# Editing a nanobody against a RecA-dependent nuclease

The target was the recombination enhancement RecA-dependent nuclease from Pseudomonadota, possibly a single domain of it.

Target sequence: MSKAARNHMDKVAQLPCVICLYKLGVETRPVHVHHDTVPADDFAVAALCPEHHQGSTGVHGLHRRAFKAMWRLTDTDLLAMTNRAIAEGR

Starting nanobody sequence: QVQLVESGGGLVQAGGSLRLSCAASGRTSSIYVSAWFRQAPGKEREFVAAVYVFREPNYADSVKGRFTISRDNAKNTVFLQMNSLKPEDTAVYYCAAVVRYRTSGTSSVKMYWGQGTQVTVSS

Predicted structure:
Amino acid sequence: MSKAARNHMDKVAQLPCVICLYKLGVETRPVHVHHDTVPADDFAVAALCPEHHQGSTGVHGLHRRAFKAMWRLTDTDLLAMTNRAIAEGR
Amino acid sequence: QVQLVESGGGLVQAGGSLRLSCAASGRTSSIYVSAWFRQAPGKEREFVAAVYVFREPNYADSVKGRFTISRDNAKNTVFLQMNSLKPEDTAVYYCAAVVRYRTSGTSSVKMYWGQGTQVTVSS
């Protein structure tokens, strides 16, 4: 893993969960750094609390389609919200 | 903690209606989202509808215009009114709640599930 990738993932690890923040208005920490692509890319990561991260499909083993539907997410929204949180100094 | 109990499931003819209820007890003032999911045998559990504290209700495309989610805060109960039912709506329906917990200097959330109620739509 490159120095740049490690620095990025460290920033993401310090964010609140982006689902809780942007969908509920709630700051939850600490987060897991979730790899959002296959194959994994260390820059394609999102900040998710344990509840929203578990199984990468959301809580209680939700399939990714159900998780996205519940939270009104497009395929890129987790990454976009994570980048937004960084830019906003969250 | 929050406990959720569904009721109102049953057998109904295609074109008919059912109303599901989800009664919540415990720390119900901390519920931020109430939702319905469903699962047919051999299929993944799928999202049906949700109501949020601060947002418009959200519906899966397959149920829009036929199903309505609503909440009675006085009774801590969430309803799913299901109209124009189709055989494809046959499933176990689960209610779920996203609950906020405050911890020292931060918050956490946890999702709770009911036991499910069977809906069977015959042709």

Residues are numbered sequentially along each chain, not by an antibody scheme. All structures and effects on binding were predicted by computer, and none was measured.

The target site combined helical residues (C20, K23, L24, E51, H52, A69, M70, W71) with a strand (E27 to R29) and loop residues such as V26, T57, L62 and R72. At the start, the nanobody's CDR1 rested on target L24, V26 and W71, its CDR2 reached K23 and the stretch from A69 to R72, and its CDR3 met the strand, C20 and E51. Its framework covered target L62 and M70.

Each variant was made from the best design so far, called the incumbent, and compared with it. All edited positions belong to the nanobody.

## M to F at position 111

Changing M to F at position 111, in CDR3, was predicted to be tolerated, and the starting design remained the incumbent. Methionine had only grazed target E51 and M70. Phenylalanine packed against these and target T57, and its backbone hydrogen-bonded to E51. The ring evidently fitted, but the added contact brought no advantage.

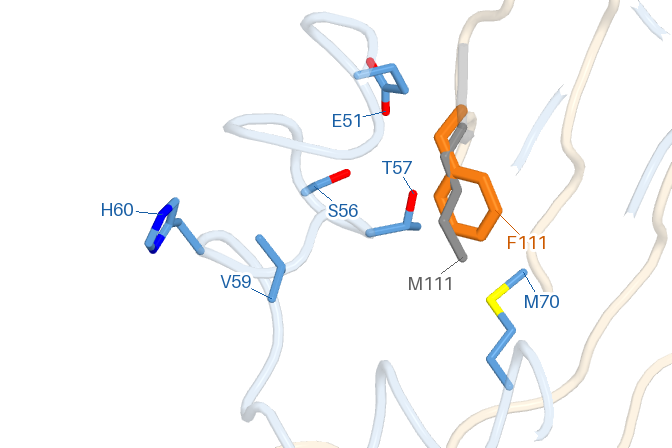
M to F at position 111 near target E51, T57 and M70, with the old side chain gray, the new one orange and target residues blue. These views use one predicted model apiece and draw its polar contacts as dashes; some don't hold up in repeat predictions, and the text doesn't count them.

## F to L at position 54 and S to R at position 107

With F to L at position 54 in CDR2 and S to R at position 107 in CDR3, the variant scored far below the incumbent. Phenylalanine had brushed target L24, and serine had shared a backbone hydrogen bond with target E27. The new complex could not be modelled with confidence, so neither edit could be singled out.

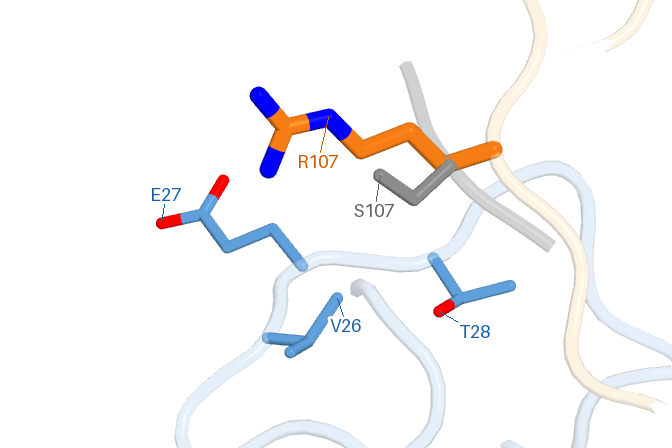
S to R at position 107 beside target V26, E27 and T28.

## M to K at position 111

An edit of M to K at position 111 was predicted to be severely damaging. No reliable arrangement emerged to replace methionine's light contact with target E51 and M70. Since phenylalanine had been accepted here, the likelier problem was charge in a partly buried position, despite the acidic E51 nearby.

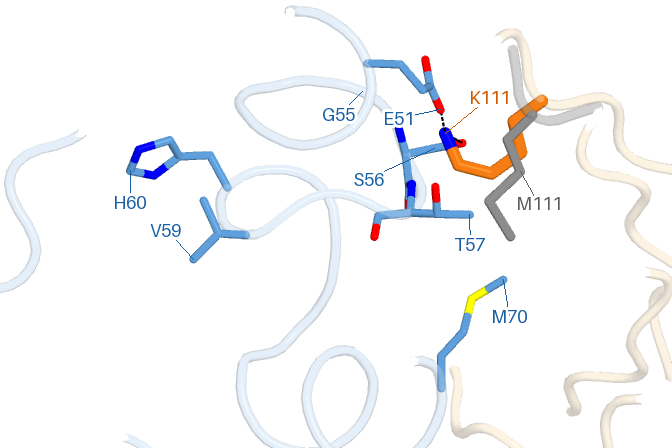
M to K at position 111 among target E51, T57, V59 and M70.

## P to L at position 57

The variant with P to L at position 57, in CDR2, outperformed the incumbent in silico and replaced it. Proline had scarcely reached target R72, whereas leucine's backbone hydrogen-bonded to it. Nanobody E56 and E44 gained salt bridges to target R72 and R65, respectively, while nanobody R55 lost its bonds to the target backbone. Proline restricts the main chain and lacks an amide hydrogen, so removing it may have let the loop settle more favorably.

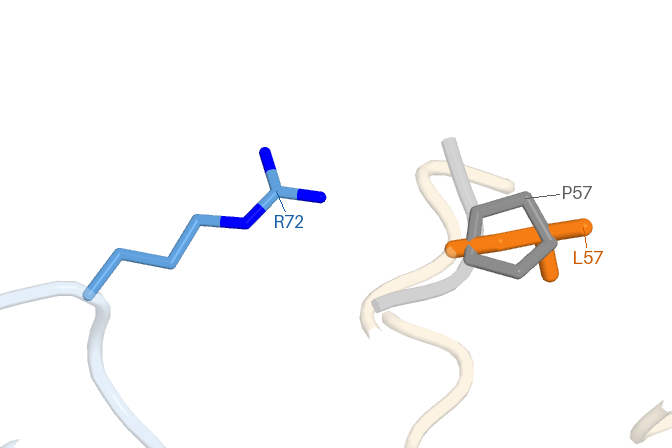
P to L at position 57 next to target R72.

## Y to N at position 32 and T to Y at position 106

Combining Y to N at position 32 in CDR1 with T to Y at position 106 in CDR3 scored below the incumbent. Asparagine hardly reached target L24 and V26, which the aromatic ring had covered. The new tyrosine found no stable partner, whereas threonine had hydrogen-bonded to the backbone of target E27 and R29. Either loss could have contributed.

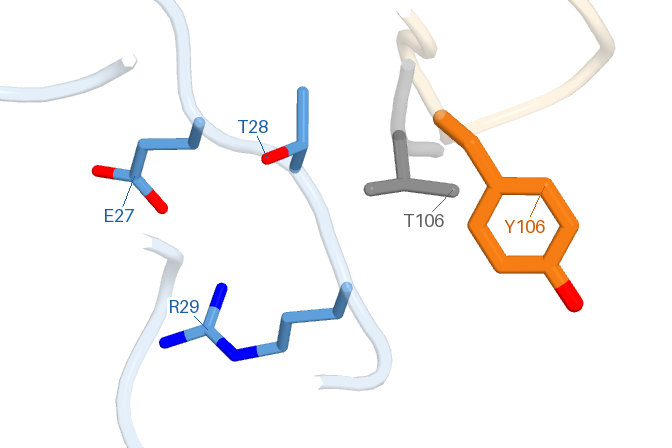
T to Y at position 106 beside target E27, T28 and R29.

## Y to L at position 52 and L to I at position 57

Two CDR2 edits, Y to L at position 52 and L to I at position 57, scored level with the incumbent and were not kept. Leucine gave up tyrosine's hydrogen bond to the target M70 backbone but extended its packing from W71 to K23 and L24. Isoleucine preserved the backbone bond to target R72. The wider nonpolar contact may have offset the lost polar bonds, including those of nanobody E44.

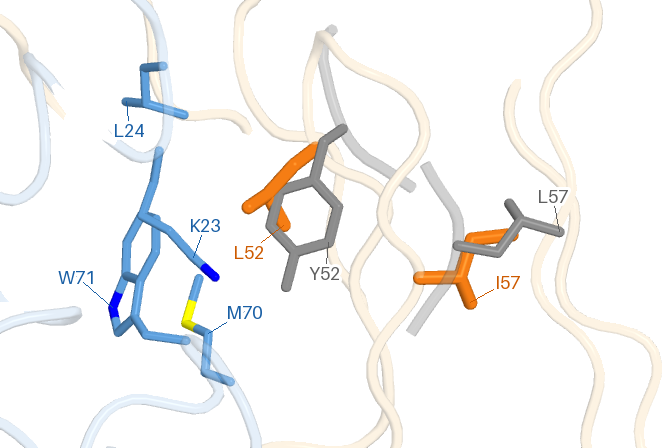
Y to L at position 52 and L to I at position 57, with target K23, L24, M70 and W71.

## V to D at position 109

On its own, V to D at position 109 in CDR3 underperformed drastically in silico. Valine had nestled against target C20 and E51, and with aspartate the prediction yielded no dependable complex. Burying a carboxylate costs hydration, and placing it beside a glutamate probably added repulsion.

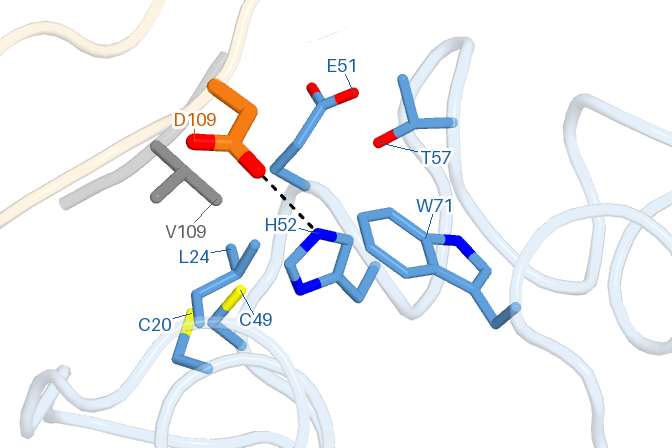
V to D at position 109 among target C20, L24, E51 and H52.

## F to M at position 54 and L to R at position 57

Together, F to M at position 54 and L to R at position 57 were predicted to be tolerated, leaving the incumbent in place. Neither new residue held a steady contact, so the packing on target L24 and the backbone bond to target R72 both disappeared. Those contacts seemed dispensable, although new packing by nanobody V33, R45 and F47 may have compensated.

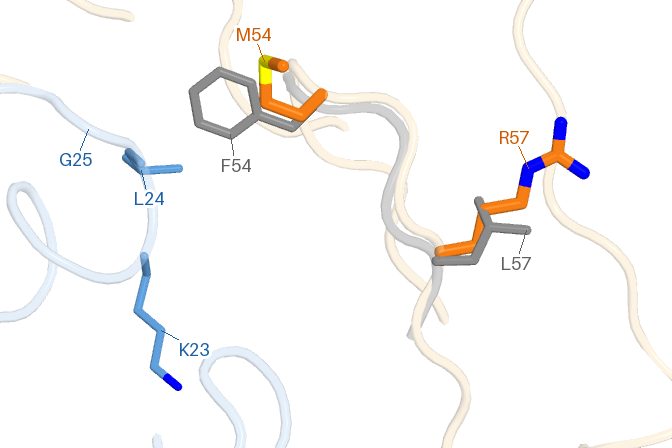
F to M at position 54 and L to R at position 57, with target K23, L24 and G25.

## N to I at position 58 and S to G at position 107

The pairing of N to I at position 58 in CDR2 with S to G at position 107 was predicted to be damaging. Asparagine had hydrogen-bonded to target R72 and the backbone of A69 and M70, while isoleucine could only lie against R72. Glycine lost the backbone bond to target E27. Polar anchoring weakened in both loops, so the cost could not be assigned to one edit.

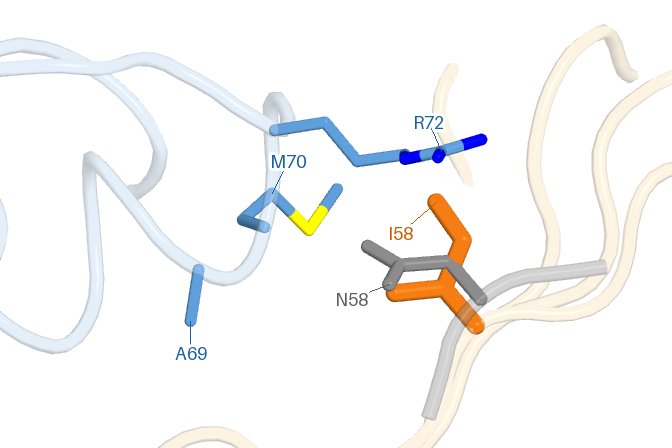
N to I at position 58 beside target A69, M70 and R72.

## T to V at position 106 and V to I at position 109

A variant carrying T to V at position 106 and V to I at position 109 matched the incumbent in silico and was set aside. Without threonine's hydroxyl, position 106 lost its bonds to the target strand. Isoleucine kept valine's contacts with target C20 and E51 and added C49 and H52. Fuller packing may have balanced the lost bonds.

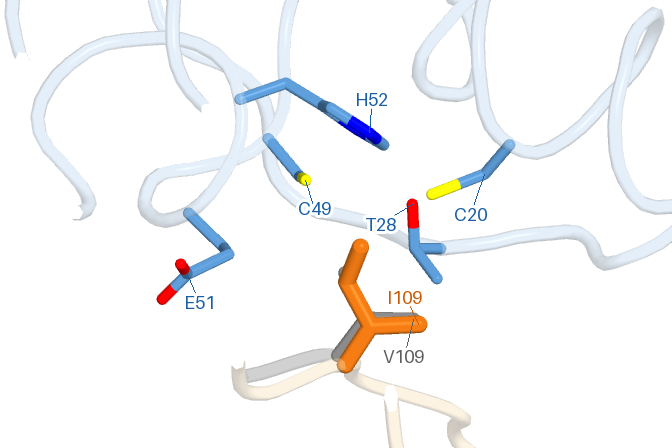
V to I at position 109 among target C20, C49, E51 and H52.

## S to N at position 107

Changing S to N at position 107 scored about the same as the incumbent, which stayed. In place of serine's backbone pairing, asparagine hydrogen-bonded to the target E27 backbone and packed against V26 and T28. Nanobody T106 lost its bonds to that strand, suggesting an even exchange.

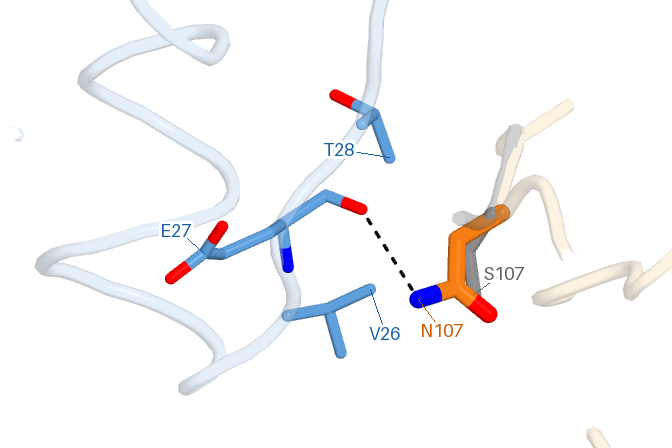
S to N at position 107 beside target V26, E27 and T28.

## Y to F at position 52 and V to A at position 53

With Y to F at position 52 and V to A at position 53, both in CDR2, the design underperformed in silico. Phenylalanine stayed on target W71 but could not hydrogen-bond to the M70 backbone, and it lacked the wider packing seen with leucine. Alanine lost valine's faint contact with target L24. These uncompensated losses may explain the decline, though framework contacts also shifted.

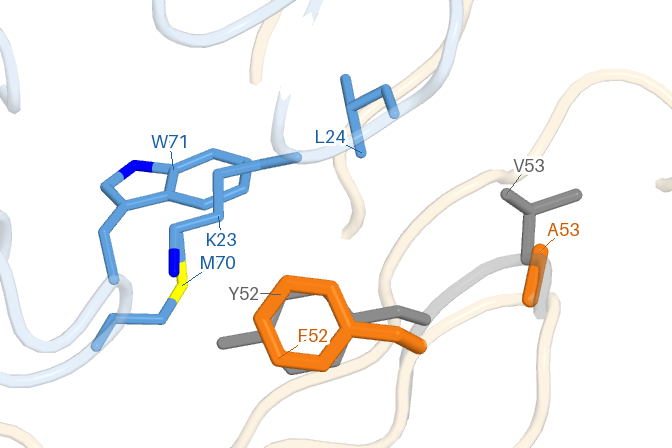
Y to F at position 52 and V to A at position 53, with target K23, L24, M70 and W71.

## V to L at position 53 and S to R at position 107

The combination of V to L at position 53 and S to R at position 107 scored far below the incumbent. Leucine lost touch with target L24, and arginine merely skimmed target E27 to R29 without serine's backbone bond. Arginine here had now accompanied two large declines, which cast suspicion on it, although it was never tested alone.

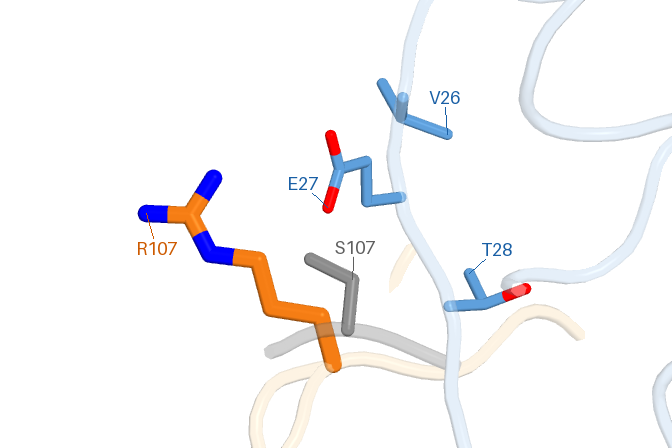
S to R at position 107 alongside target V26, E27 and T28.

## V to I at position 33 and V to P at position 109

Introducing V to I at position 33 in CDR1 and V to P at position 109 was predicted to be highly damaging. Isoleucine kept valine's contact with target W71. Proline stayed on target C20 but traded E51 for L24 and H52. These contacts did little to explain so large a drop; proline may have distorted CDR3, or isoleucine may have crowded its neighbors.

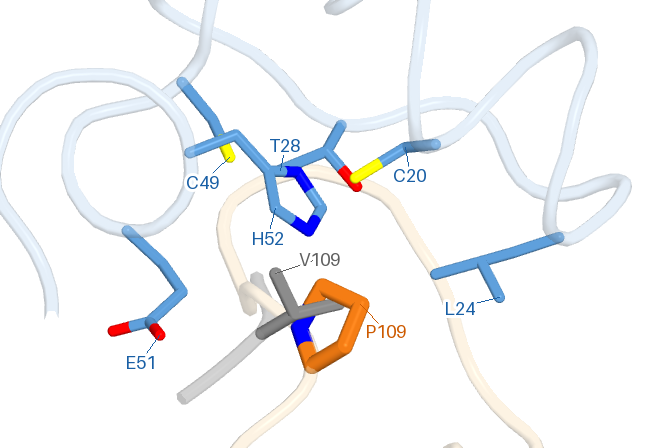
V to P at position 109 among target C20, L24, E51 and H52.

## Y to L at position 52 and F to S at position 54

The variant with Y to L at position 52 and F to S at position 54 scored above the incumbent and took its place. Leucine again exchanged the bond to target M70 for packing across K23, L24 and W71. Serine left target L24, which nanobody V33 and V53 now covered, and nanobody E56 gained a salt bridge to target K23. The earlier variant with leucine at 52 had been neutral, so a smaller residue at 54 may have helped, but neither edit was isolated.

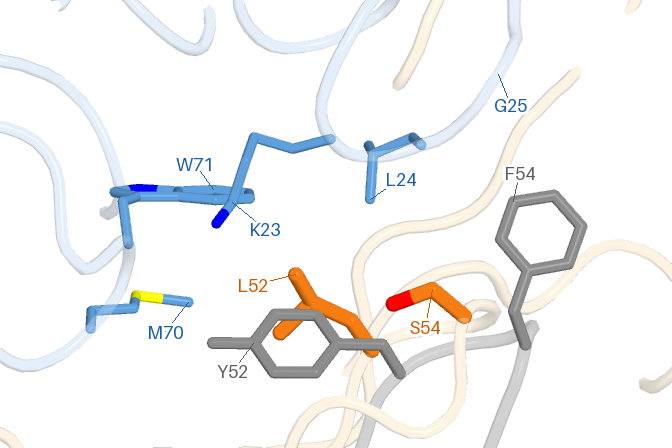
Y to L at position 52 and F to S at position 54, with target K23, L24, M70 and W71.

## V to N at position 98

A single edit in CDR3, V to N at position 98, was predicted to be advantageous and gave a new incumbent. Valine had made only marginal contact with target T57, whereas asparagine hydrogen-bonded to both T57 and H52. Its amide, similar in size to valine's side chain, probably satisfied polar groups that a hydrocarbon could not. Nanobody A50 also gained packing on target M70.

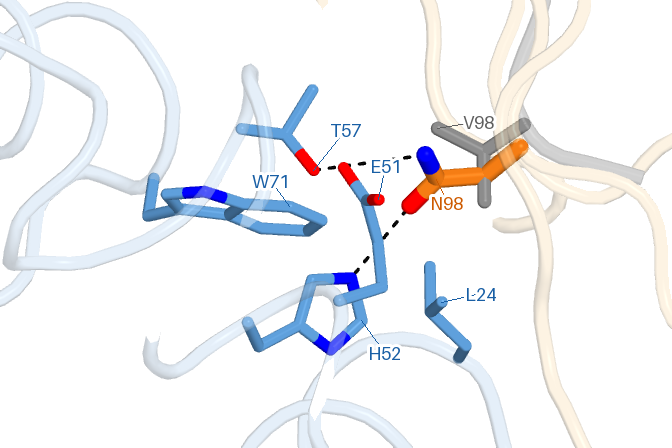
V to N at position 98 near target H52, T57 and W71.

## V to I at position 53

Changing V to I at position 53 was predicted to be tolerated, without displacing the incumbent. Both side chains packed on target L24, and the extra carbon found no new partner.

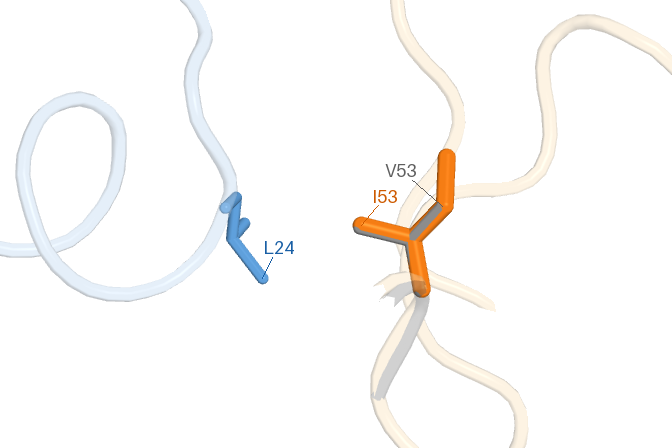
V to I at position 53 against target L24.

## S to N at position 107, on the updated incumbent

In this background, S to N at position 107 scored on a par with the incumbent and was not adopted. Asparagine retained the backbone pairing that serine now made with target R29, added a bond to the E27 backbone and packed on V26 and T28. Once more, extra contact along this strand brought no predicted gain.

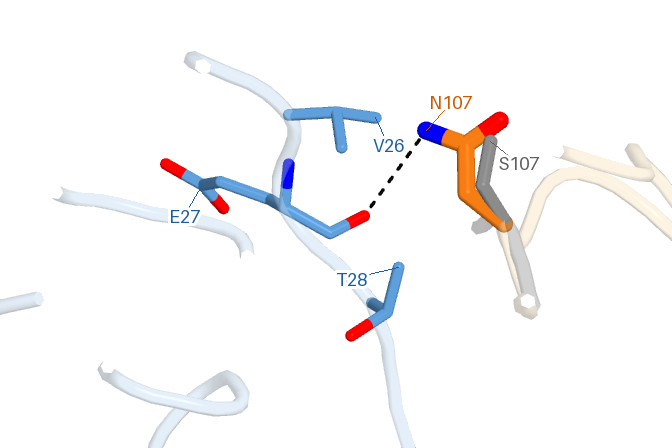
S to N at position 107 with target V26, E27 and T28.

## The final design and what the target favors

The best design carried four edits: Y to L at position 52, F to S at position 54, P to L at position 57 and V to N at position 98. It scored far above the starting nanobody, and its interface was predicted with confidence.

Final nanobody sequence: QVQLVESGGGLVQAGGSLRLSCAASGRTSSIYVSAWFRQAPGKEREFVAAVLVSRELNYADSVKGRFTISRDNAKNTVFLQMNSLKPEDTAVYYCAANVRYRTSGTSSVKMYWGQGTQVTVSS

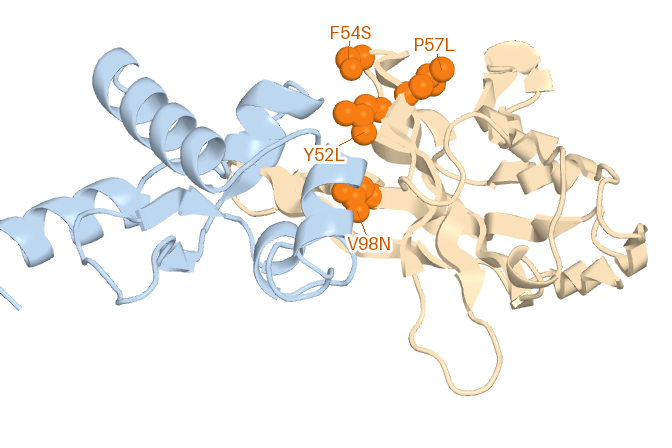
The final complex, with the target pale blue, the nanobody pale orange and side chains that differ from the start as orange spheres.

The predictions favored nonpolar cover over target L24, V26 and W71, supplied by nanobody Y32, V33, L52 and V53, with a small residue at 54 alongside leucine at 52. Framework F37 and F47 extended this cover to target L62 and M70. Position 109 suited valine or isoleucine against target C20 and E51, and position 111 accepted methionine or phenylalanine.

Polar groups were favored where they had specific partners: asparagine at 98 for target H52 and T57, asparagine at 58 for target M70 and R72, and glutamate at 56 for target K23 and R72. Position 57 did better with leucine than proline, and position 107 accepted serine or asparagine beside the target strand.

The clearest things to avoid, according to the predictions, were aspartate at 109 and lysine at 111. Arginine at 107 and proline at 109 were also suspect, though both were tried only alongside other edits.